Designing a minibinder against an Rrf2 family regulator

The target is an Rrf2 family transcriptional regulator from Planctomycetota.

Target sequence: MLSAKSQYACLAMLQLAQDYASGETVQVRRIAERHGIPSTFLVQILHELKRAGLATSTRGAAGGYRLSRPPADITLADVVDVFETADEPAECAAAQSPWGPAMHEVCCELSRARHERLQSVTLAELHERSAEGAEAMFYI

Starting binder sequence: MSEEEKKKKEEKLEDFLELILDLVSDVYDNHREEYEELAKKKGEKEARRILAAFIYEEMVKYFPLPMSKEEMLELLEEAVKEVLEENQ

Predicted starting complex, target first:
Amino acid sequence: MLSAKSQYACLAMLQLAQDYASGETVQVRRIAERHGIPSTFLVQILHELKRAGLATSTRGAAGGYRLSRPPADITLADVVDVFETADEPAECAAAQSPWGPAMHEVCCELSRARHERLQSVTLAELHERSAEGAEAMFYI
Amino acid sequence: MSEEEKKKKEEKLEDFLELILDLVSDVYDNHREEYEELAKKKGEKEARRILAAFIYEEMVKYFPLPMSKEEMLELLEEAVKEVLEENQ
Repeated sequence: MLSAKSQYACLAMLQLAQDYASGETVQVRRIAERHGIPSTFLVQILHELKRAGLATSTRGAAGGYRLSRPPADITLADVVDVFETADEPAECAAAQSPWGPAMHEVCCELSRARHERLQSVTLAELHERSAEGAEAMFYI
Repeated sequence: MSEEEKKKKEEKLEDFLELILDLVSDVYDNHREEYEELAKKKGEKEARRILAAFIYEEMVKYFPLPMSKEEMLELLEEAVKEVLEENQ
């Protein structure tokens, strides 16, 4: 399960992806209002995305944020990895049990599978999937 | 403490200061007219203190701060001053 911070980050990045082709920056207020993200929290999220090289910003009254590269070149893993520490299972907790090594291996397999799934989805693909899903819901 | 640990701590502080400047800039941009009215009524120094206090209250809702309230308010006041100078 993605953390709330990771989910908000993905929503922010999807908004930037939607507006990428126009070449214009997207203001924090627009992202916050459209996606129900607290503005202060969103600024922190965008700062971290900027530090990771996924977004760029321009300051000033006409400023805002945009993706640093095309949405097709950014995966969900790229975004999630900024906020989700690759949790090594607490090896200390596992070290005392004769079952610890086996449990550790299962956790590593799950972590790899999760990451591979996130790597398989670009922002461009996820944006298209959401638009297709919304359009499909109009079939009544 | 190793030189690598000192360098890493300095980089963390610089990153935190960049976040503070981004946050102050965003809040100021969104409240520009309100701030200017406050500055006319109460003077520039008091307006900066009030804006810093507002930003502090917003920050503590969403993430832990690496310093005391007093230290954070002083940092925010200085950041507000810097952002104001950049805009005029």

All structures and outcomes here are computed predictions, and none has been tested by experiment.

For L23F+E58I+F63L, predicted binding is weakened relative to the parent sequence, the best design so far. In the parent, binder L23 lies against target T40 and V43, binder E58 against T40, and binder F63 against Q44. The candidate cannot be placed confidently on the target, so contacts cannot explain the loss.

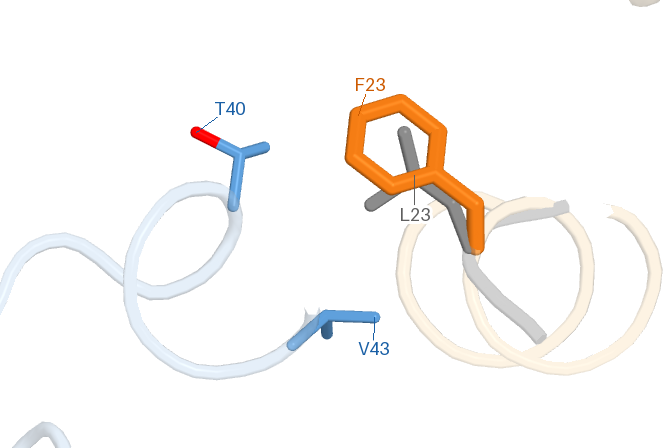
L23F beside target T40 and V43, with the old side chain gray, the new one orange and target residues blue. Here and below, any dashes link polar atoms that lie close in one sampled model; some don't hold up in repeat predictions, and the text doesn't count them.

With E18Q+L21D+D29S, the binder is predicted to underperform the parent sequence. These first-helix positions had little or no target contact, and the candidate's placement is uncertain. Aspartate favors helices less than leucine does, which could contribute.

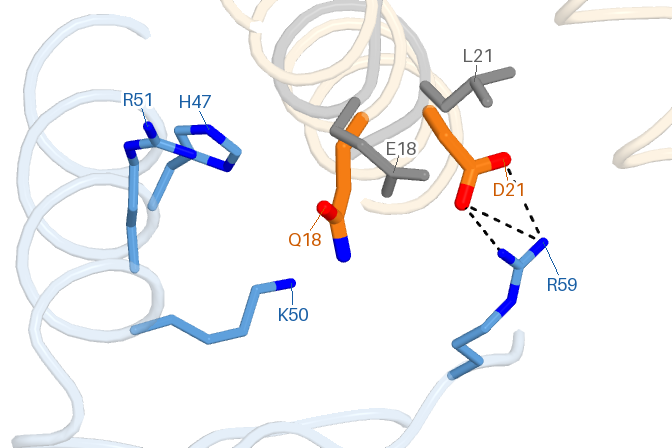
E18Q and L21D with target H47, K50, R51 and R59.

The predicted effect of S25D+D29N is a large increase in binding. Binder S25 had no stable partner, whereas D25 rests against target R59 and hydrogen-bonds to the G60 backbone. Binder D29 only grazed target G60, while N29 meets G60 and A61 and hydrogen-bonds to the A61 backbone. Loops often leave backbone groups free for short polar side chains, which probably explains the gain. Both changes carry forward.

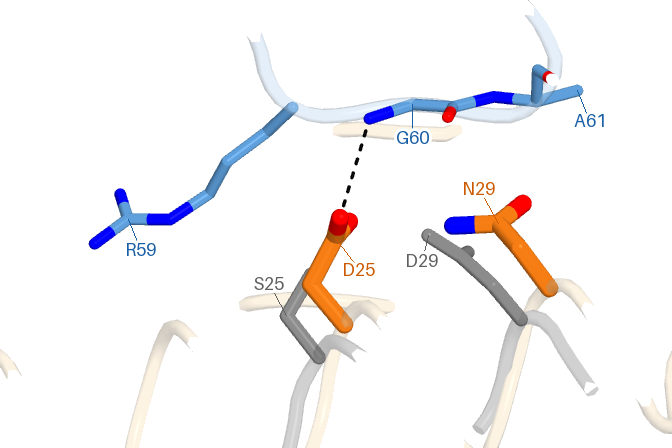
S25D and D29N with target R59, G60 and A61.

For D22M+D25E, modelled binding is weaker than in the new parent sequence. Binder M22 touches target R59 and Y65 but lacks aspartate's salt bridges to K50 and R59. Binder E25 keeps the bond to target G60 and pairs with R59, while binder N29 loses its bond to A61. The losses apparently outweigh the gains.

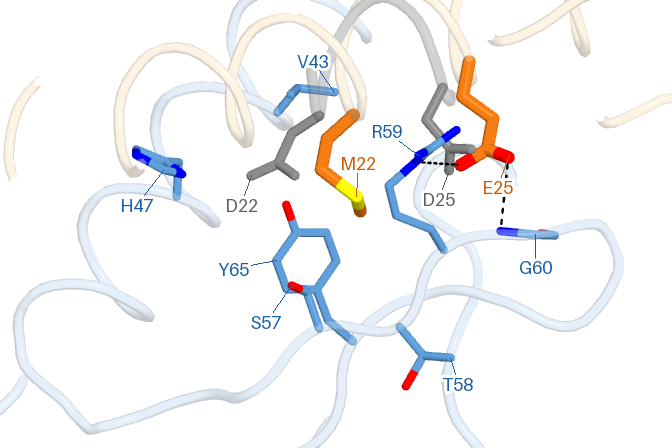
D22M and D25E with target residues including R59, G60 and Y65.

The candidate D15N+N30E+N87Q is expected to bind less well than the parent sequence. Binder N15 trades a salt bridge with target R51 for a hydrogen bond, while positions 30 and 87 stay at the fringe of the interface. No single change can be blamed.

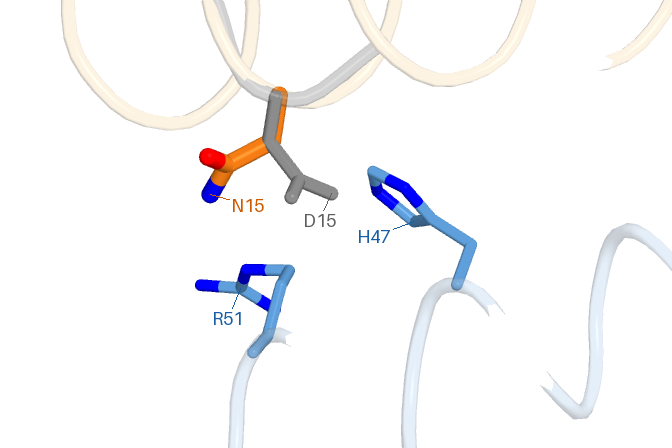
D15N with target H47 and R51.

For D26F+V27H+F63M, computed binding rises sharply. Binder F26 covers target V28 and V43, as aspartate did, and adds S39; an aromatic ring should suit those valines better than a charge. Binder H27 hydrogen-bonds to target T40, where valine had no lasting contact, and binder E58 gains a bond to T40 too. Binder M63 keeps target Q44 but leaves T40. Their contributions cannot be separated, and all three changes enter the parent sequence.

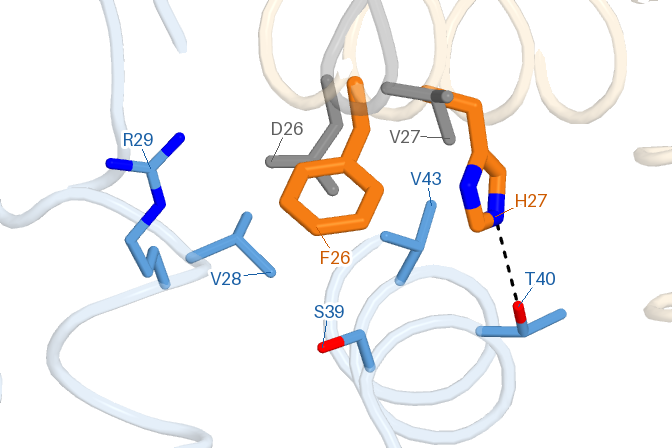
D26F and V27H with target V28, R29, S39, T40 and V43.

With L19S+N29A, predicted binding is greatly weakened. Binder S19 still touches target H47 but offers less nonpolar surface than leucine, and binder A29 gives up asparagine's contact with target A61. Either loss could matter.

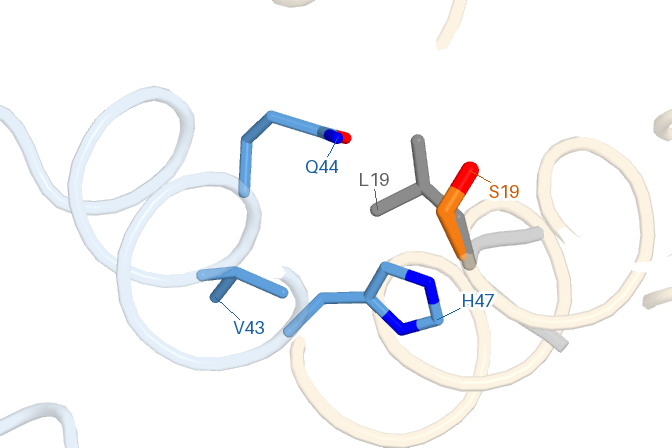
L19S with target V43, Q44 and H47.

The candidate L21F+F26Y is predicted to perform much like the parent sequence and is not kept. Binder Y26 retains the ring's contacts and adds a hydrogen bond to target S39. Binder F21 only brushes target R59, which leucine lay against, and binder E18 loses its salt bridge to R59. These effects may be small or may cancel.

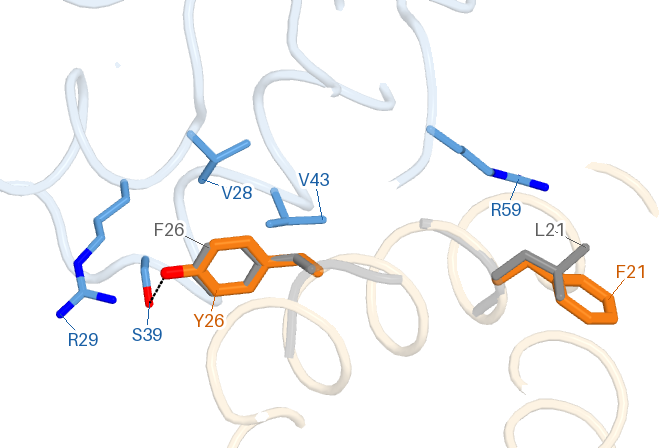
L21F and F26Y with target V28, R29, S39, V43 and R59.

The computed effect of L21V+L23F is a decrease in binding. Binder V21 still meets target R59, and binder F23 adds Q44 to leucine's partners, T40 and V43. Binder E18 again loses its salt bridge, but the previous candidate tolerated that, so poor fit of the larger ring is a plausible cause.

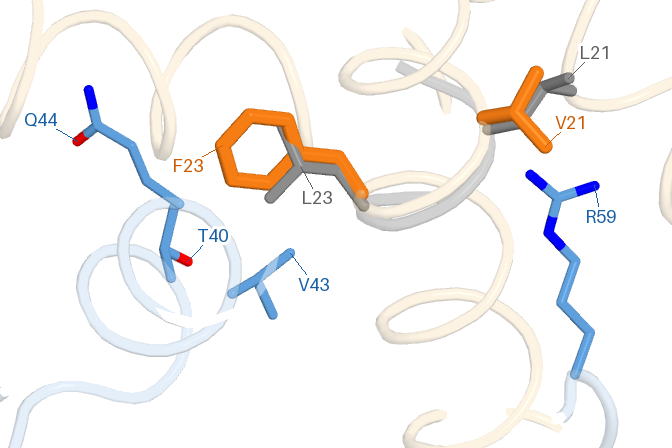
L21V and L23F with target T40, V43, Q44 and R59.

For E58R+Y62R+E86K, modelled binding is far weaker. Binder Y62 lay across target P38, T40 and F41, whereas R62 finds no stable partner. Binder R58 loses glutamate's hydrogen bond to target T40, and binder H27 loses its own. Position 86 had little contact to lose. The arginines probably suit this uncharged patch poorly.

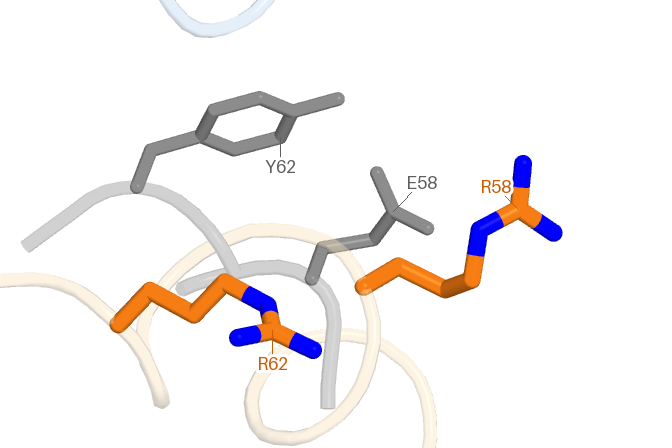
E58R and Y62R, with the old binder laid onto the new pose and no target residue near enough to draw.

With L23F+F26Y, the binder is predicted to fall short of the parent sequence. Binder F23 again reaches target Q44, and binder Y26 again bonds to S39, so lost contacts are not the explanation. Since F26Y appeared in a neutral candidate and L23F only in losing ones, suspicion falls on the bulk at position 23.

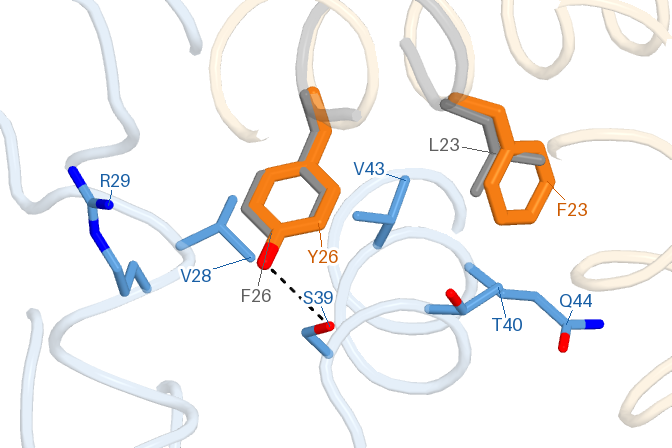
L23F and F26Y with target residues including S39, T40, V43 and Q44.

The predicted result of L19T+D25E is a large drop in binding. Binder T19 stays against target H47 and adds a hydrogen bond, while binder E25 adds a salt bridge to target R59 as binder E18 loses one. These contacts hardly explain so large a drop, though threonine's polarity and poorer fit to helices may contribute.

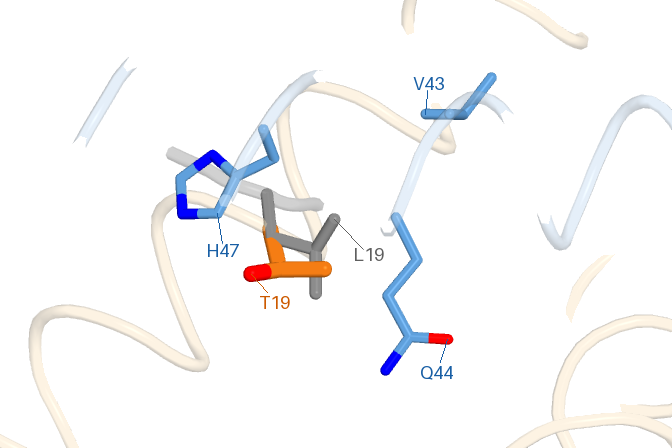
L19T with target V43, Q44 and H47.

For L19F+F26W, computed binding is much weaker than in the parent sequence. Binder F19 spreads from target H47 onto V43 and Q44, and binder W26 keeps phenylalanine's partners. One or both rings may be too large; touching more residues need not mean fitting better.

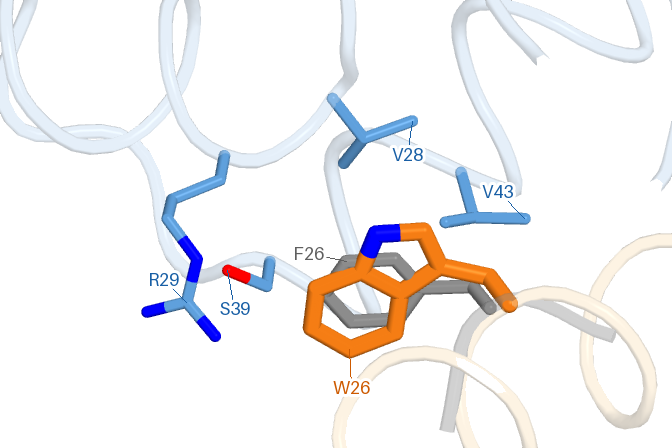
F26W with target V28, R29, S39 and V43.

The candidate D15N+E86L is expected to bind about as well as the parent sequence, which stays in place. Binder N15 keeps its hydrogen bonds to target H47 and replaces the R51 salt bridge with a hydrogen bond. Binder position 86 loses only a glancing contact with target R59. Charge at position 15 therefore looks dispensable.

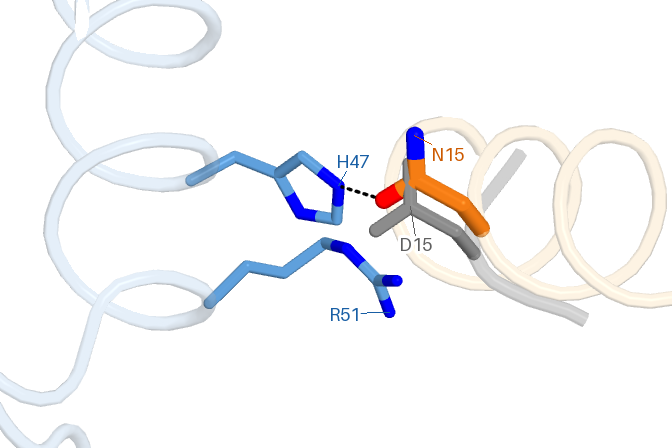
D15N with target H47 and R51.

The modelled effect of D22N+E58P is a steep decrease in binding. Binder N22 still bonds to target H47 but cannot form salt bridges with K50 and R59. Binder P58 touches target T40 without the former hydrogen bond, and proline may also distort the second helix.

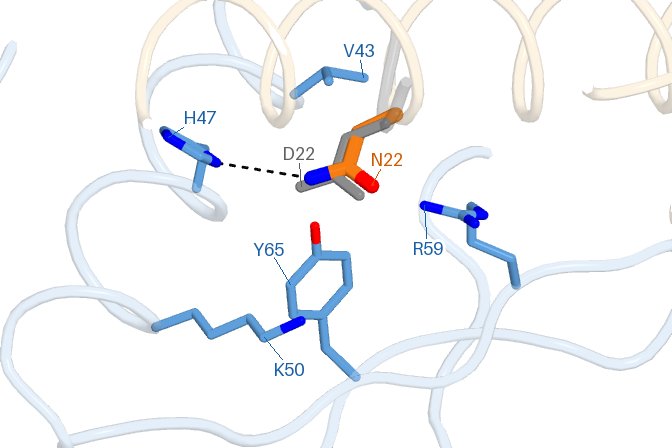
D22N with target V43, H47, K50, R59 and Y65.

With L19H+D22S+L23N, predicted binding is weakened. Binder H19 meets target Q44 as well as H47, but binder S22 loses aspartate's hydrogen bond and salt bridges, and binder N23 keeps target V43 while losing T40. Reduced charge pairing and nonpolar contact are likely contributors.

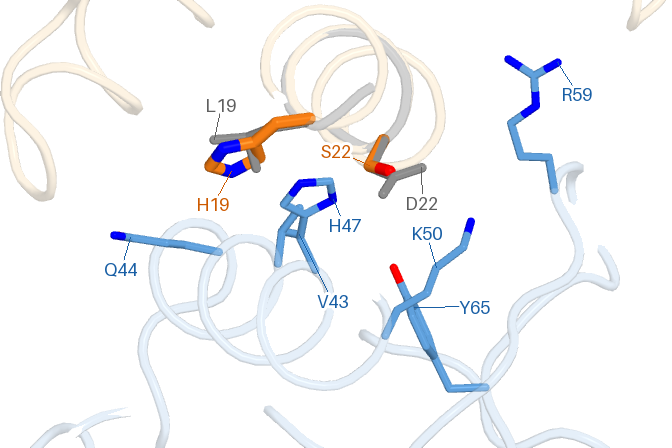
L19H and D22S with target residues including Q44, H47, K50 and R59.

The candidate D22W+N30D+M59H is predicted to underperform the parent sequence by a wide margin. Binder W22 lies against target S57, T58, R59 and Y65, giving up aspartate's bonds to H47, K50 and R59. Binder D30 turns a hydrogen bond with target R29 into a salt bridge, and binder H59 gains a bond to target Q44. Yet binder D15, H27 and N29 all lose interactions, suggesting a wider disturbance of the fit.

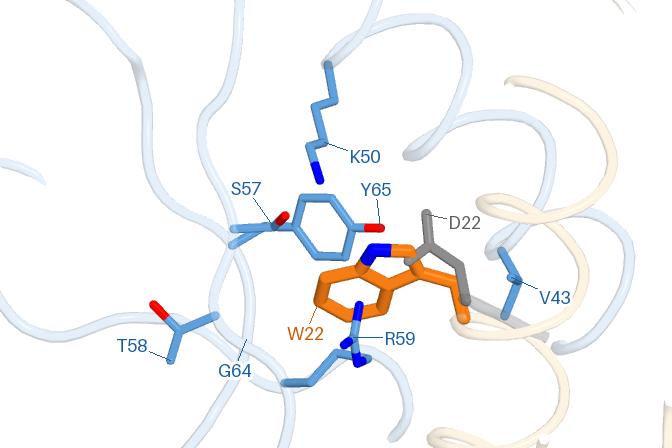
D22W with target residues including K50, S57, T58, R59 and Y65.

The best design overall carries S25D+D26F+V27H+D29N+F63M and is predicted to bind far better than the start, with a confidently modelled interface.

Final binder sequence: MSEEEKKKKEEKLEDFLELILDLVDFHYNNHREEYEELAKKKGEKEARRILAAFIYEEMVKYMPLPMSKEEMLELLEEAVKEVLEENQ

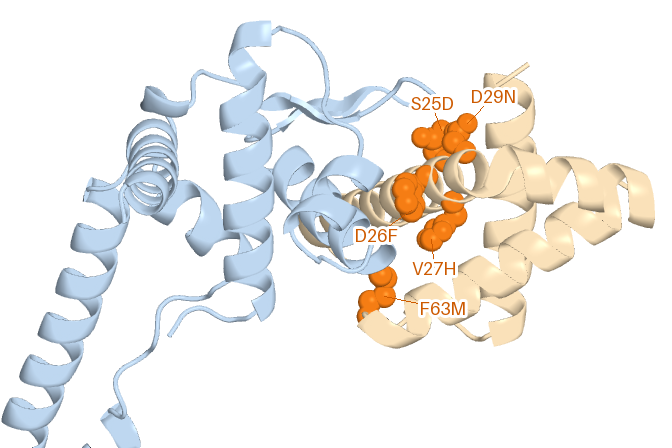
The final complex, with the target pale blue, the binder pale orange and side chains that differ from the start as orange spheres.

The predictions favor a first binder helix that matches both the polar and nonpolar parts of this target. On the polar side, they favor aspartate at 22 for target H47, K50 and R59, and aspartate or possibly asparagine at 15 for target H47 and R51. Short polar side chains, binder D25 and N29, suit the target loop from R59 to A61. On the nonpolar side, they favor leucines at binder 19 and 23, and phenylalanine at 26 over target V28 and V43, with tyrosine apparently tolerated. Around target T40, they favor hydrogen bonds from binder H27 and E58 and the ring of binder Y62, with binder M63 against target Q44.

The predictions disfavor removing the charge at binder 22, replacing either leucine with a polar or aromatic residue, lengthening 25 to glutamate, enlarging 26 to tryptophan, and placing arginine at 58 or 62 or proline at 58. Every candidate combined several changes, so each of these preferences is an inference, firmest at positions 19, 22 and 23, where different replacements repeatedly accompany weaker predicted binding.